# A nanobody against the loop surface of UvrY

The binder covered a surface of the Chloroflexota response regulator UvrY built mostly from loops, where exposed backbone, prolines and a tryptophan lay among acidic side chains.

Target sequence: MRMRILIADDQPKVRFALRVALERQPGSKVVSEAIDTTELLTQARSIHPDILLLDWSLPGIPAPDLLRELRRVCGEIAVIVLSEKPEIKPAALAVGADAFVSKGDPPEHLLEAINTCWRKQEENIGKKLQTATDPTQATNESKK

Starting nanobody: EVQLVESGGGLVQAGGSLRLSCVASGIFFLDQQNAWYRQPPGNERDWVATIYRKKTYYADSVKGRFTVSRDNAKNTLYLQMNSLEPEDTATYYCWDQDNLIWGQGTLVTVSS

Here is the predicted structure of the unmutated complex.
């Protein structure tokens, strides 16, 4: 199963660099790009990507409100915020980003963040499947 | 020192119009992402509108009634508010995304 990644950044050079870095990885696929929050929400609702690479300065709805809407539409989506300003990290995490990567970091930092988010999603999917297959046993079983 | 100062708030009757201004010092608005937020009495701050370069974005509740614009020569962000409703009563704040800076706010009261 390949990770389905949406890139949201209004700068073509950034989108190109991210696509090149990600397409070298056999476990991931860039399934769409967005240049503003309107496109992003439309694409997320339609495509249901696993991972979003979100530029902090993406034009449109600011990040706190945007992440709230994204969670409403695609509750399982992992959001990795990117910024040229490393000082944004506390704000990005505070508004609910799953990870933060500085655009000045080596590409390996982004790939590590993506893999970490993906492992957490696989774990959550496994827990949901286990709960869905045996909900009545979990509630009726007691130890004596 | 970066500062954003809002002005133009006041008391207006429903159906009326106001234009808010936000003047920046210490930075230039050129090419930056700027937004208007509002905080109704007793409620959280809500996003209203965003401008980035020449593109504008609006919350559904104000779309068609409010217009955000920017005058780079005056380093000023504007919010034109038309067809005002009592629900628009709030303190309006200017926001600069790149510097993470809020203005001090200007109160708009819309009476029925």
């Amino acid at each position: 199963m390949r990770m389905r990644i949406l890139i949201a950044d209004d700068q073509p050079k950034v989108r190109f660099a991210l696509r090149v870095a990600l397409e070298r990885q056999p476990g991931s696929k860039v399934v769409s790009e967005a240049i503003d929050t309107t496109e992003l929400l439309t694409q997320a609702r339609s495509i249901h990507p696993d991972i979003l690479l979100l530029d902090w300065s993406l034009p449109g709805i600011p990040a706190p409100d945007l992440l709230r809407e994204l969670r409403r539409v695609c509750g399982e989506i992992a959001v990795i915020v990117l910024s040229e300003k490393p000082e944004i990290k506390p704000a990005a995490l505070a508004v609910g980003a799953d990870a933060f990567v500085s655009k000045g970091d080596p590409p390996e930092h982004l790939l590590e963040a993506i893999n970490t988010c993906w492992r957490k999603q696989e774990e959550n999917i496994g827990k949901k499947l286990q709960t869905a297959t045996d909900p009545t046993q979990a509630t009726n079983e007691s130890k004596k | 020192e970066v500062q954003l100062v809002e002005s133009g708030g006041g008391l207006v009757q429903a159906g009326g119009s106001l234009r808010l201004s936000c003047v920046a010092s210490g930075i230039f608005f050129l090419d930056q992402q700027n937004a208007w937020y509002r905080q109704p009495p007793g409620n959280e701050r809500d996003w209203v509108a965003t401008i980035y370069r020449k593109k504008t974005y609006y919350a559904d509740s104000v779309k068609g009634r409010f217009t955000v614009s920017r005058d780079n020569a005056k380093n000023t962000l504007y919010l034109q508010m038309n067809s005002l409703e009592p629900e628009d009563t709030a303190t309006y704040y200017c926001w600069d995304q790149d510097n993470l800076i809020w203005g001090q706010g200007t109160l708009v009261t819309v009476s029925s």

Numbering is sequential along each chain and follows no antibody scheme. The target's W56 to P62 loop formed the center of the site, flanked by D10, D36 and D65. All structures and binding effects here are model predictions, and experiments might show otherwise.

## The D10 edge and the W56 patch

The first design made Y52->K in CDR2, where the tyrosine had hydrogen-bonded to target D10 and rested against P59. The predicted binding verdict was strongly favorable, and this became the running best. Lysine kept the P59 contact, formed a salt bridge with D10 and bonded to the S57 backbone, while CDR3 gained contacts with target W56 and K85. A flexible cation probably suited this acidic edge.

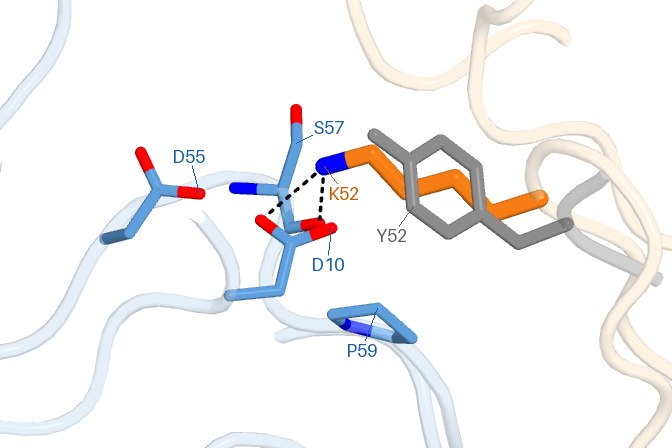
Y52->K, with the old side chain in gray, the new one in orange, and target D10, D55, S57 and P59 in blue. Dashes in these pictures mark polar contacts in a single prediction; the text follows the consensus of the predictions, so the two can differ.

L100->Q changed a CDR3 leucine nestled against target W56, I88 and A91. For predicted binding, the swap was harmful. Glutamine retained only A91, and binder D98 and N99 lost their hydrogen bonds to target K85. An amide was likely a poor match for this nonpolar patch.

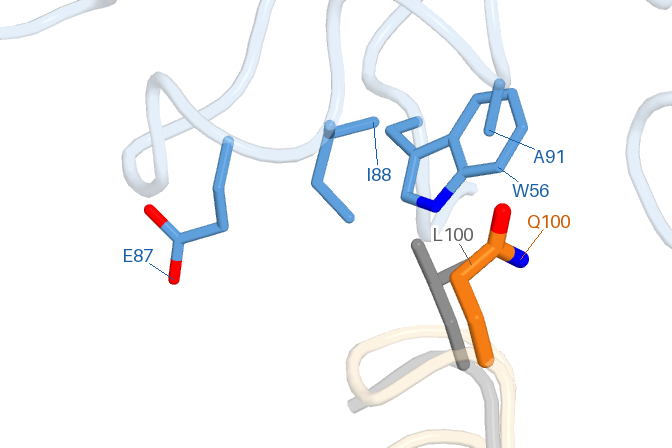
L100->Q beside target W56, E87, I88 and A91.

R53->K + Y57->S replaced an arginine paired with target D10 and a tyrosine that bonded to D36 and covered P59 and G60. Against the running best, the variant was at a large computed disadvantage. K53 found no stable partner, and S57 only grazed P59 and G60. Either the lost charge pair or the lost ring could have been responsible.

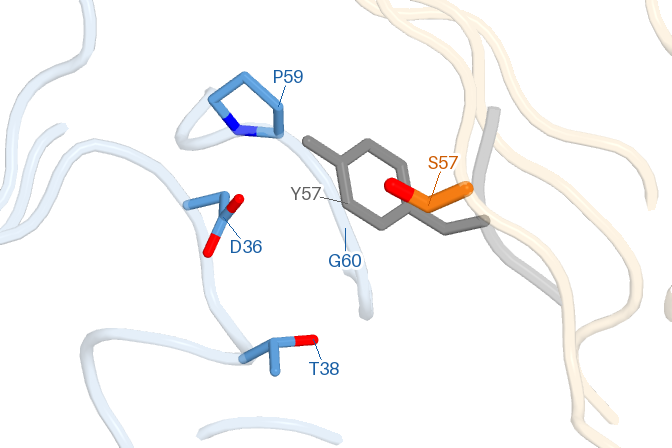
Y57->S beside target D36, T38, P59 and G60.

K52->Y + L100->Y altered the binder's contacts with target D10, S57 and P59 and with the W56 patch. With these swaps, binding would probably be severely compromised. Y52 held only P59, Y100 scarcely reached W56, and CDR3 lost hydrogen bonds to target S57 and K85. Undoing the first swap likely explained part of the drop.

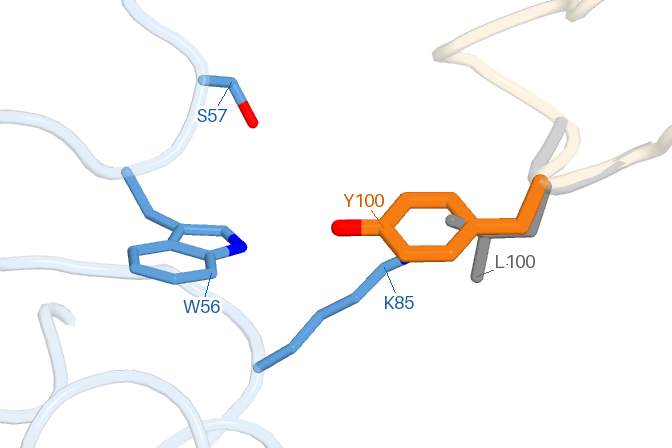
L100->Y near target W56, S57 and K85, with the old binder overlaid on the new pose.

K52->F + N99->W exchanged the same lysine and an asparagine bonded to target K85. The pair was predicted to leave the binder holding on far less tightly. F52 lay against S57 and P59 without engaging D10, and W99 made no lasting contact. A new salt bridge from binder D98 to K85 apparently could not offset the polar contacts lost.

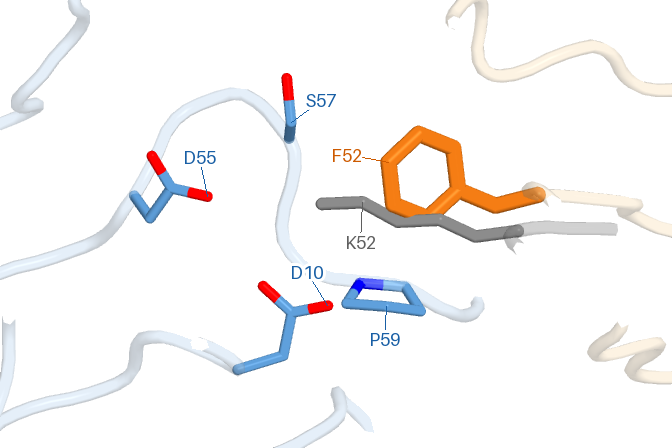
K52->F beside target D10, D55, S57 and P59.

## The central loop

T50->Q lengthened a CDR2 residue that sat against target G60 and bonded to its backbone. As I read the prediction, this was a loss for binding. Glutamine kept the bond but not the close fit, the pose shifted, and binder Y57 left target D36. The space probably favored a short side chain.

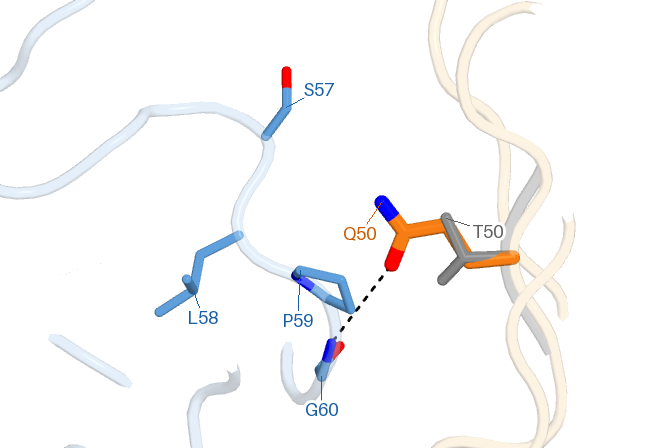
T50->Q near target S57, L58, P59 and G60, with the old binder overlaid on the new pose.

A35->L + Q97->E changed a CDR1 alanine at the fringe of target P62 and a CDR3 glutamine that touched P62 and hydrogen-bonded with W56. The computed verdict was strongly unfavorable. L35 settled against P62, but E97 lost that contact and the side-chain bond to the W56 backbone. Glutamate's inability to donate a hydrogen bond may have mattered, though the swaps were not separated.

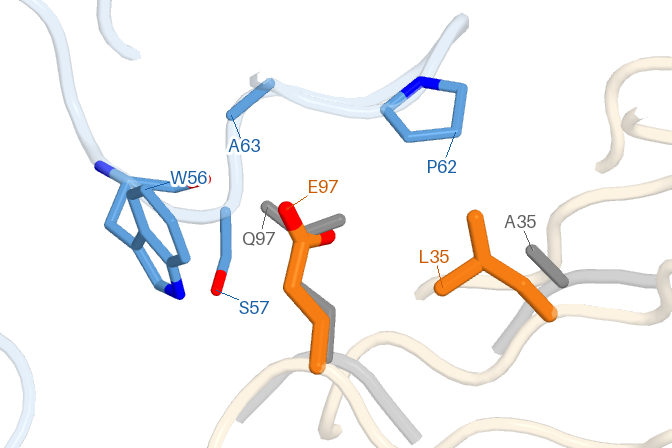
A35->L + Q97->E beside target W56, S57, P62 and A63.

K52->Q + D98->W replaced the lysine paired with target D10 and a CDR3 aspartate bonded to S57 and, through its own backbone, K85. In the model, this was very harmful to binding. Q52 kept S57 and P59 but lost the salt bridge, while W98 kept only the K85 bond. Removing polar anchors from both CDRs at once was the likely cost.

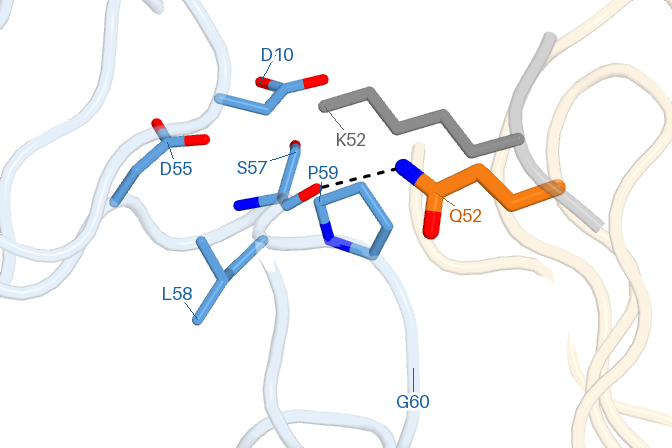
K52->Q beside target D10, D55 and S57 through G60.

Y57->I + W95->F changed the tyrosine spanning target D36, P59 and G60 and a CDR3 tryptophan that skimmed P62. The predicted advantage went to the running best. I57 covered the same residues without the D36 hydrogen bond, and F95 met P62 and P64. Binder K52 lost hold of S57 and P59, suggesting a poorer fit along the loop.

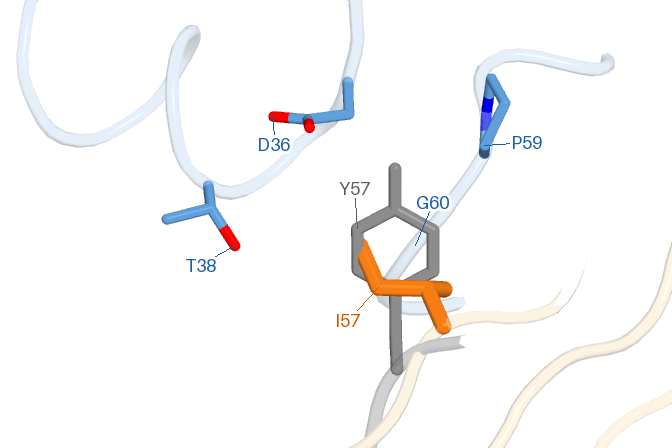
Y57->I beside target D36, T38, P59 and G60.

Q33->L + K55->R replaced a CDR1 glutamine bonded to the target's L58 backbone and a CDR2 lysine that brushed I35. With these swaps, binding was expected to improve, and both were carried forward. L33 leaned on target S57, while R55 only grazed I35 and P59. The leucine's fit was a plausible cause, but this design could not assign the credit.

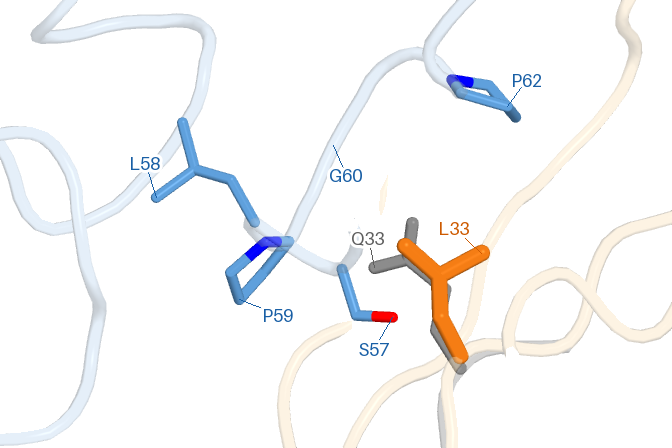
Q33->L beside target S57, L58, P59, G60 and P62.

## The acidic edge around D10 and D55

In the new running best, binder K52 bridged target D10 and D55, and N99 bonded to K85. K52->D + N99->Y was predicted to leave the binder attached less tightly. D52 made only glancing contact with the central loop, Y99 had no steady partner, and binder R53 lost D10. Repulsion between carboxylates probably contributed.

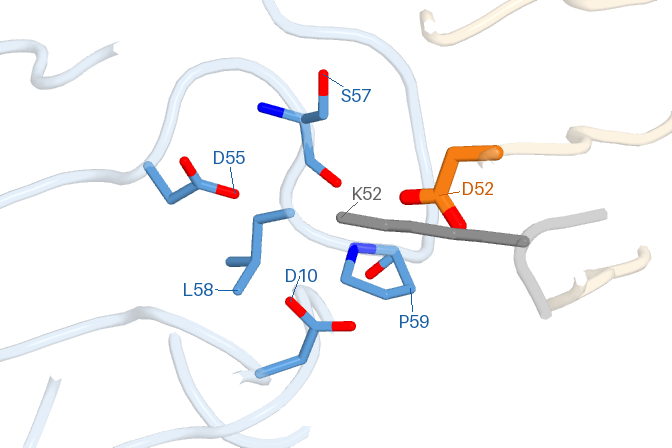
K52->D beside target D10, D55, S57, L58 and P59.

R53->Q removed the binder's other charge paired with target D10. As I saw it, this was a non-event for predicted binding, and the swap was not kept. Q53 hardly reached D10, but binder R55 took up a salt bridge there and met P59, which may have compensated.

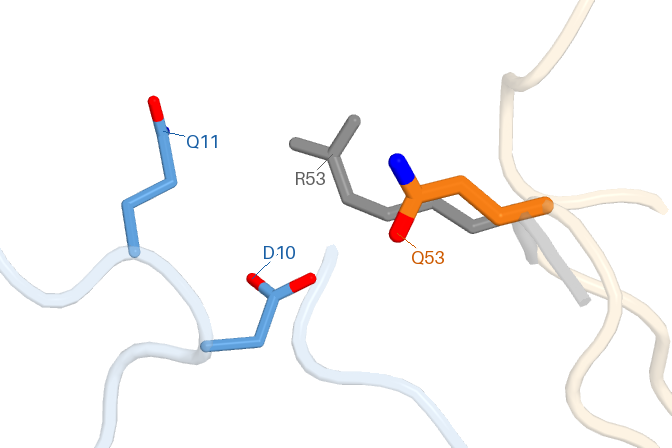
R53->Q beside target D10 and Q11.

K52->Q + R55->K changed the lysine bridging target D10 and D55 and the arginine lying loosely by I35 and P59. The computed verdict was neutral, so the running best stood. Q52 kept its hold on S57, while K55 paired with D10 and touched P59. Again, a neighboring cation seemed to fill in.

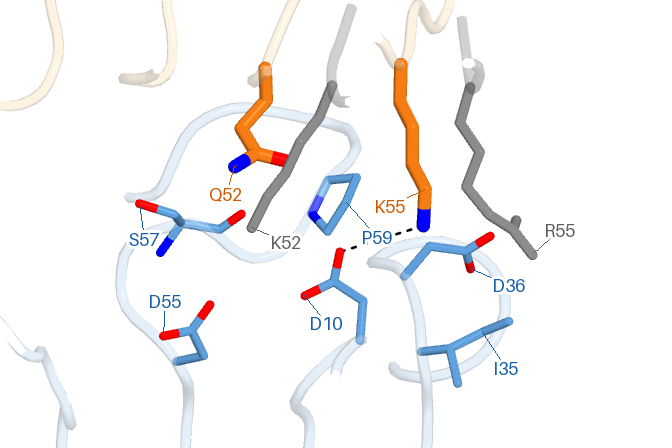
K52->Q + R55->K beside target D10, I35, D36, D55, S57 and P59.

## Around S57 and D36

Y57->F + Q97->N removed the hydroxyl bonded to target D36 and shortened the amide contacting W56 and P62. For modelled binding the pair was beneficial, and it became the running best. F57 still covered D36, P59 and G60, and binder R55 gained contact with D36. N97 gave up P62 but kept the W56 bonds and added one to target S57, a possible source of the gain.

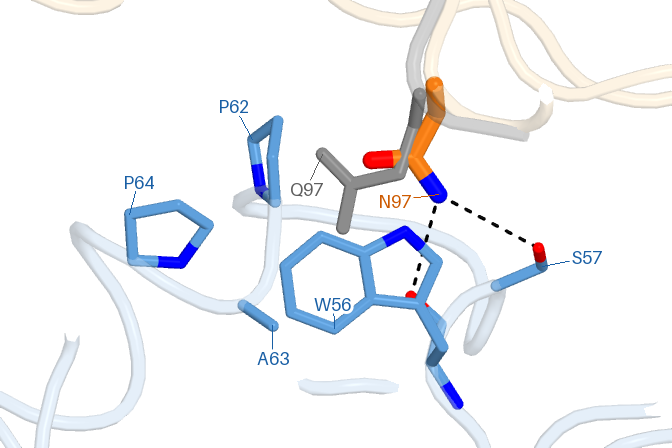
Q97->N beside target W56, S57, P62, A63 and P64.

K52->N replaced only the lysine contacting target D10, S57 and P59. The computed advantage lay with the running best. Asparagine preserved the S57 bond and the P59 contact but not the salt bridge, which pointed to charge as the lysine's main contribution.

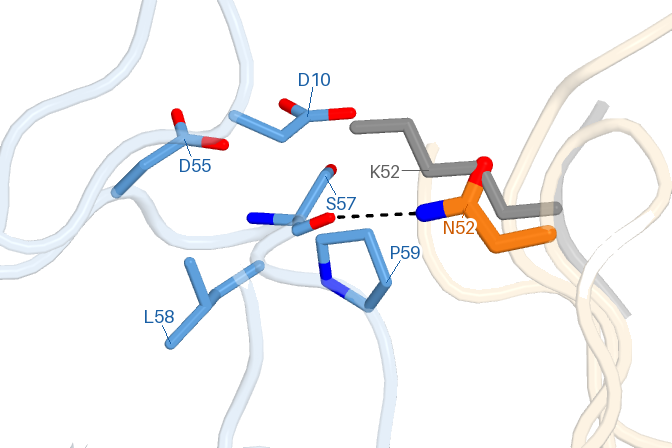
K52->N beside target D10, D55, S57, L58 and P59.

L33->A trimmed the leucine resting on target S57. With this swap, binding was expected to suffer. Alanine barely reached S57, and binder N97 lost its bond to that serine, so the leucine's bulk may have supported both contacts.

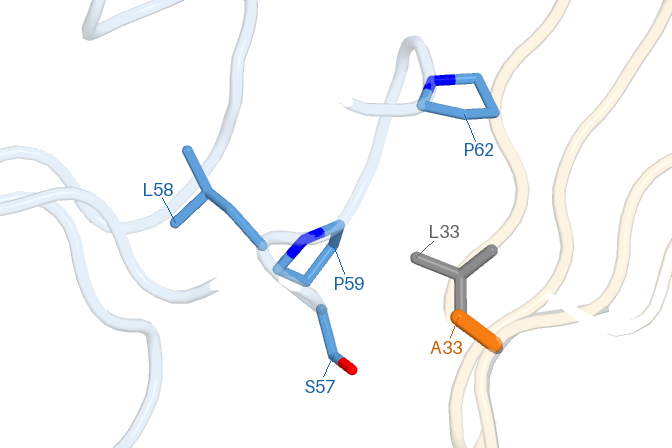
L33->A beside target S57, L58, P59 and P62.

F57->Y returned a hydroxyl to the ring covering target D36, P59 and G60. The binder was predicted to hold about as tightly, and F57 stayed. The D36 hydrogen bond reappeared without evident benefit, suggesting that the ring mattered more and that Q97->N had driven the earlier gain.

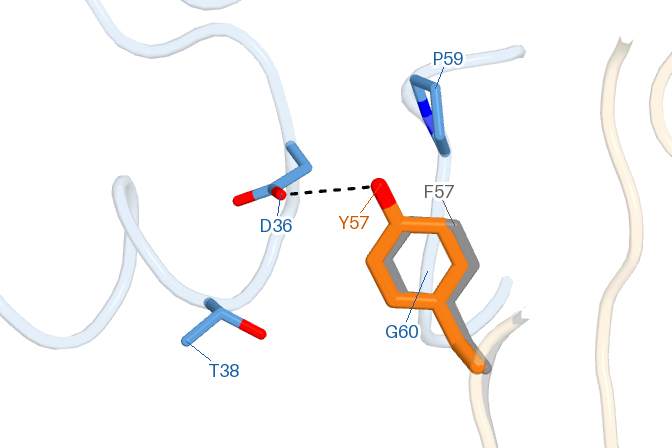
F57->Y beside target D36, T38, P59 and G60.

## The whole interface

The best design overall carried Q33->L + Y52->K + K55->R + Y57->F + Q97->N. It was predicted to bind far better than the start, with a confidently modelled interface.

Final sequence: EVQLVESGGGLVQAGGSLRLSCVASGIFFLDQLNAWYRQPPGNERDWVATIKRKRTFYADSVKGRFTVSRDNAKNTLYLQMNSLEPEDTATYYCWDNDNLIWGQGTLVTVSS

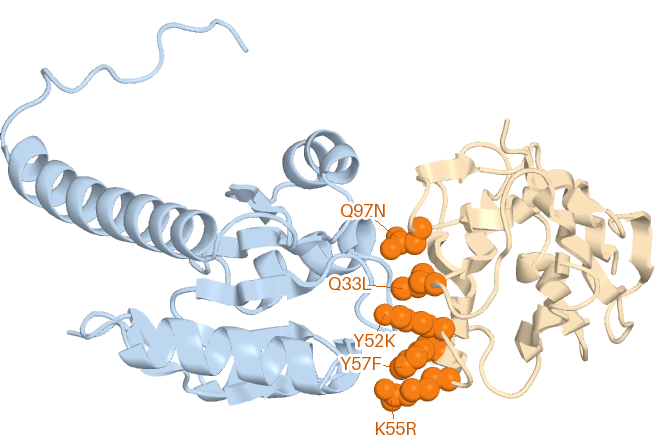
The final complex, with the target in pale blue, the binder in pale orange and the side chains that differ from the start as orange spheres.

The predictions favored positive charge in CDR2 facing the target's acidic edge. Binder K52 and R53 paired with D10, and R55 with D36. Losing a charge at 52 or 53 was tolerated only in designs where residue 55 reached D10.

Along the central loop, they favored leucine at binder position 33, compact threonine at 50, either phenylalanine or tyrosine at 57 and a short amide at 97. Binder D98 bonded to target S57, and L100 suited the nonpolar patch of W56, I88 and A91. Framework Y37 and W47 covered target I61, P62 and D65 but were never varied.

The clearest things to avoid were uncompensated loss of the charge at 52, a longer side chain at 50, a tiny one at 33 and a polar one at 100. Acids at 52 or 97 and large aromatics at 98 to 100 also fared poorly in the predictions, though each was tried only alongside another swap.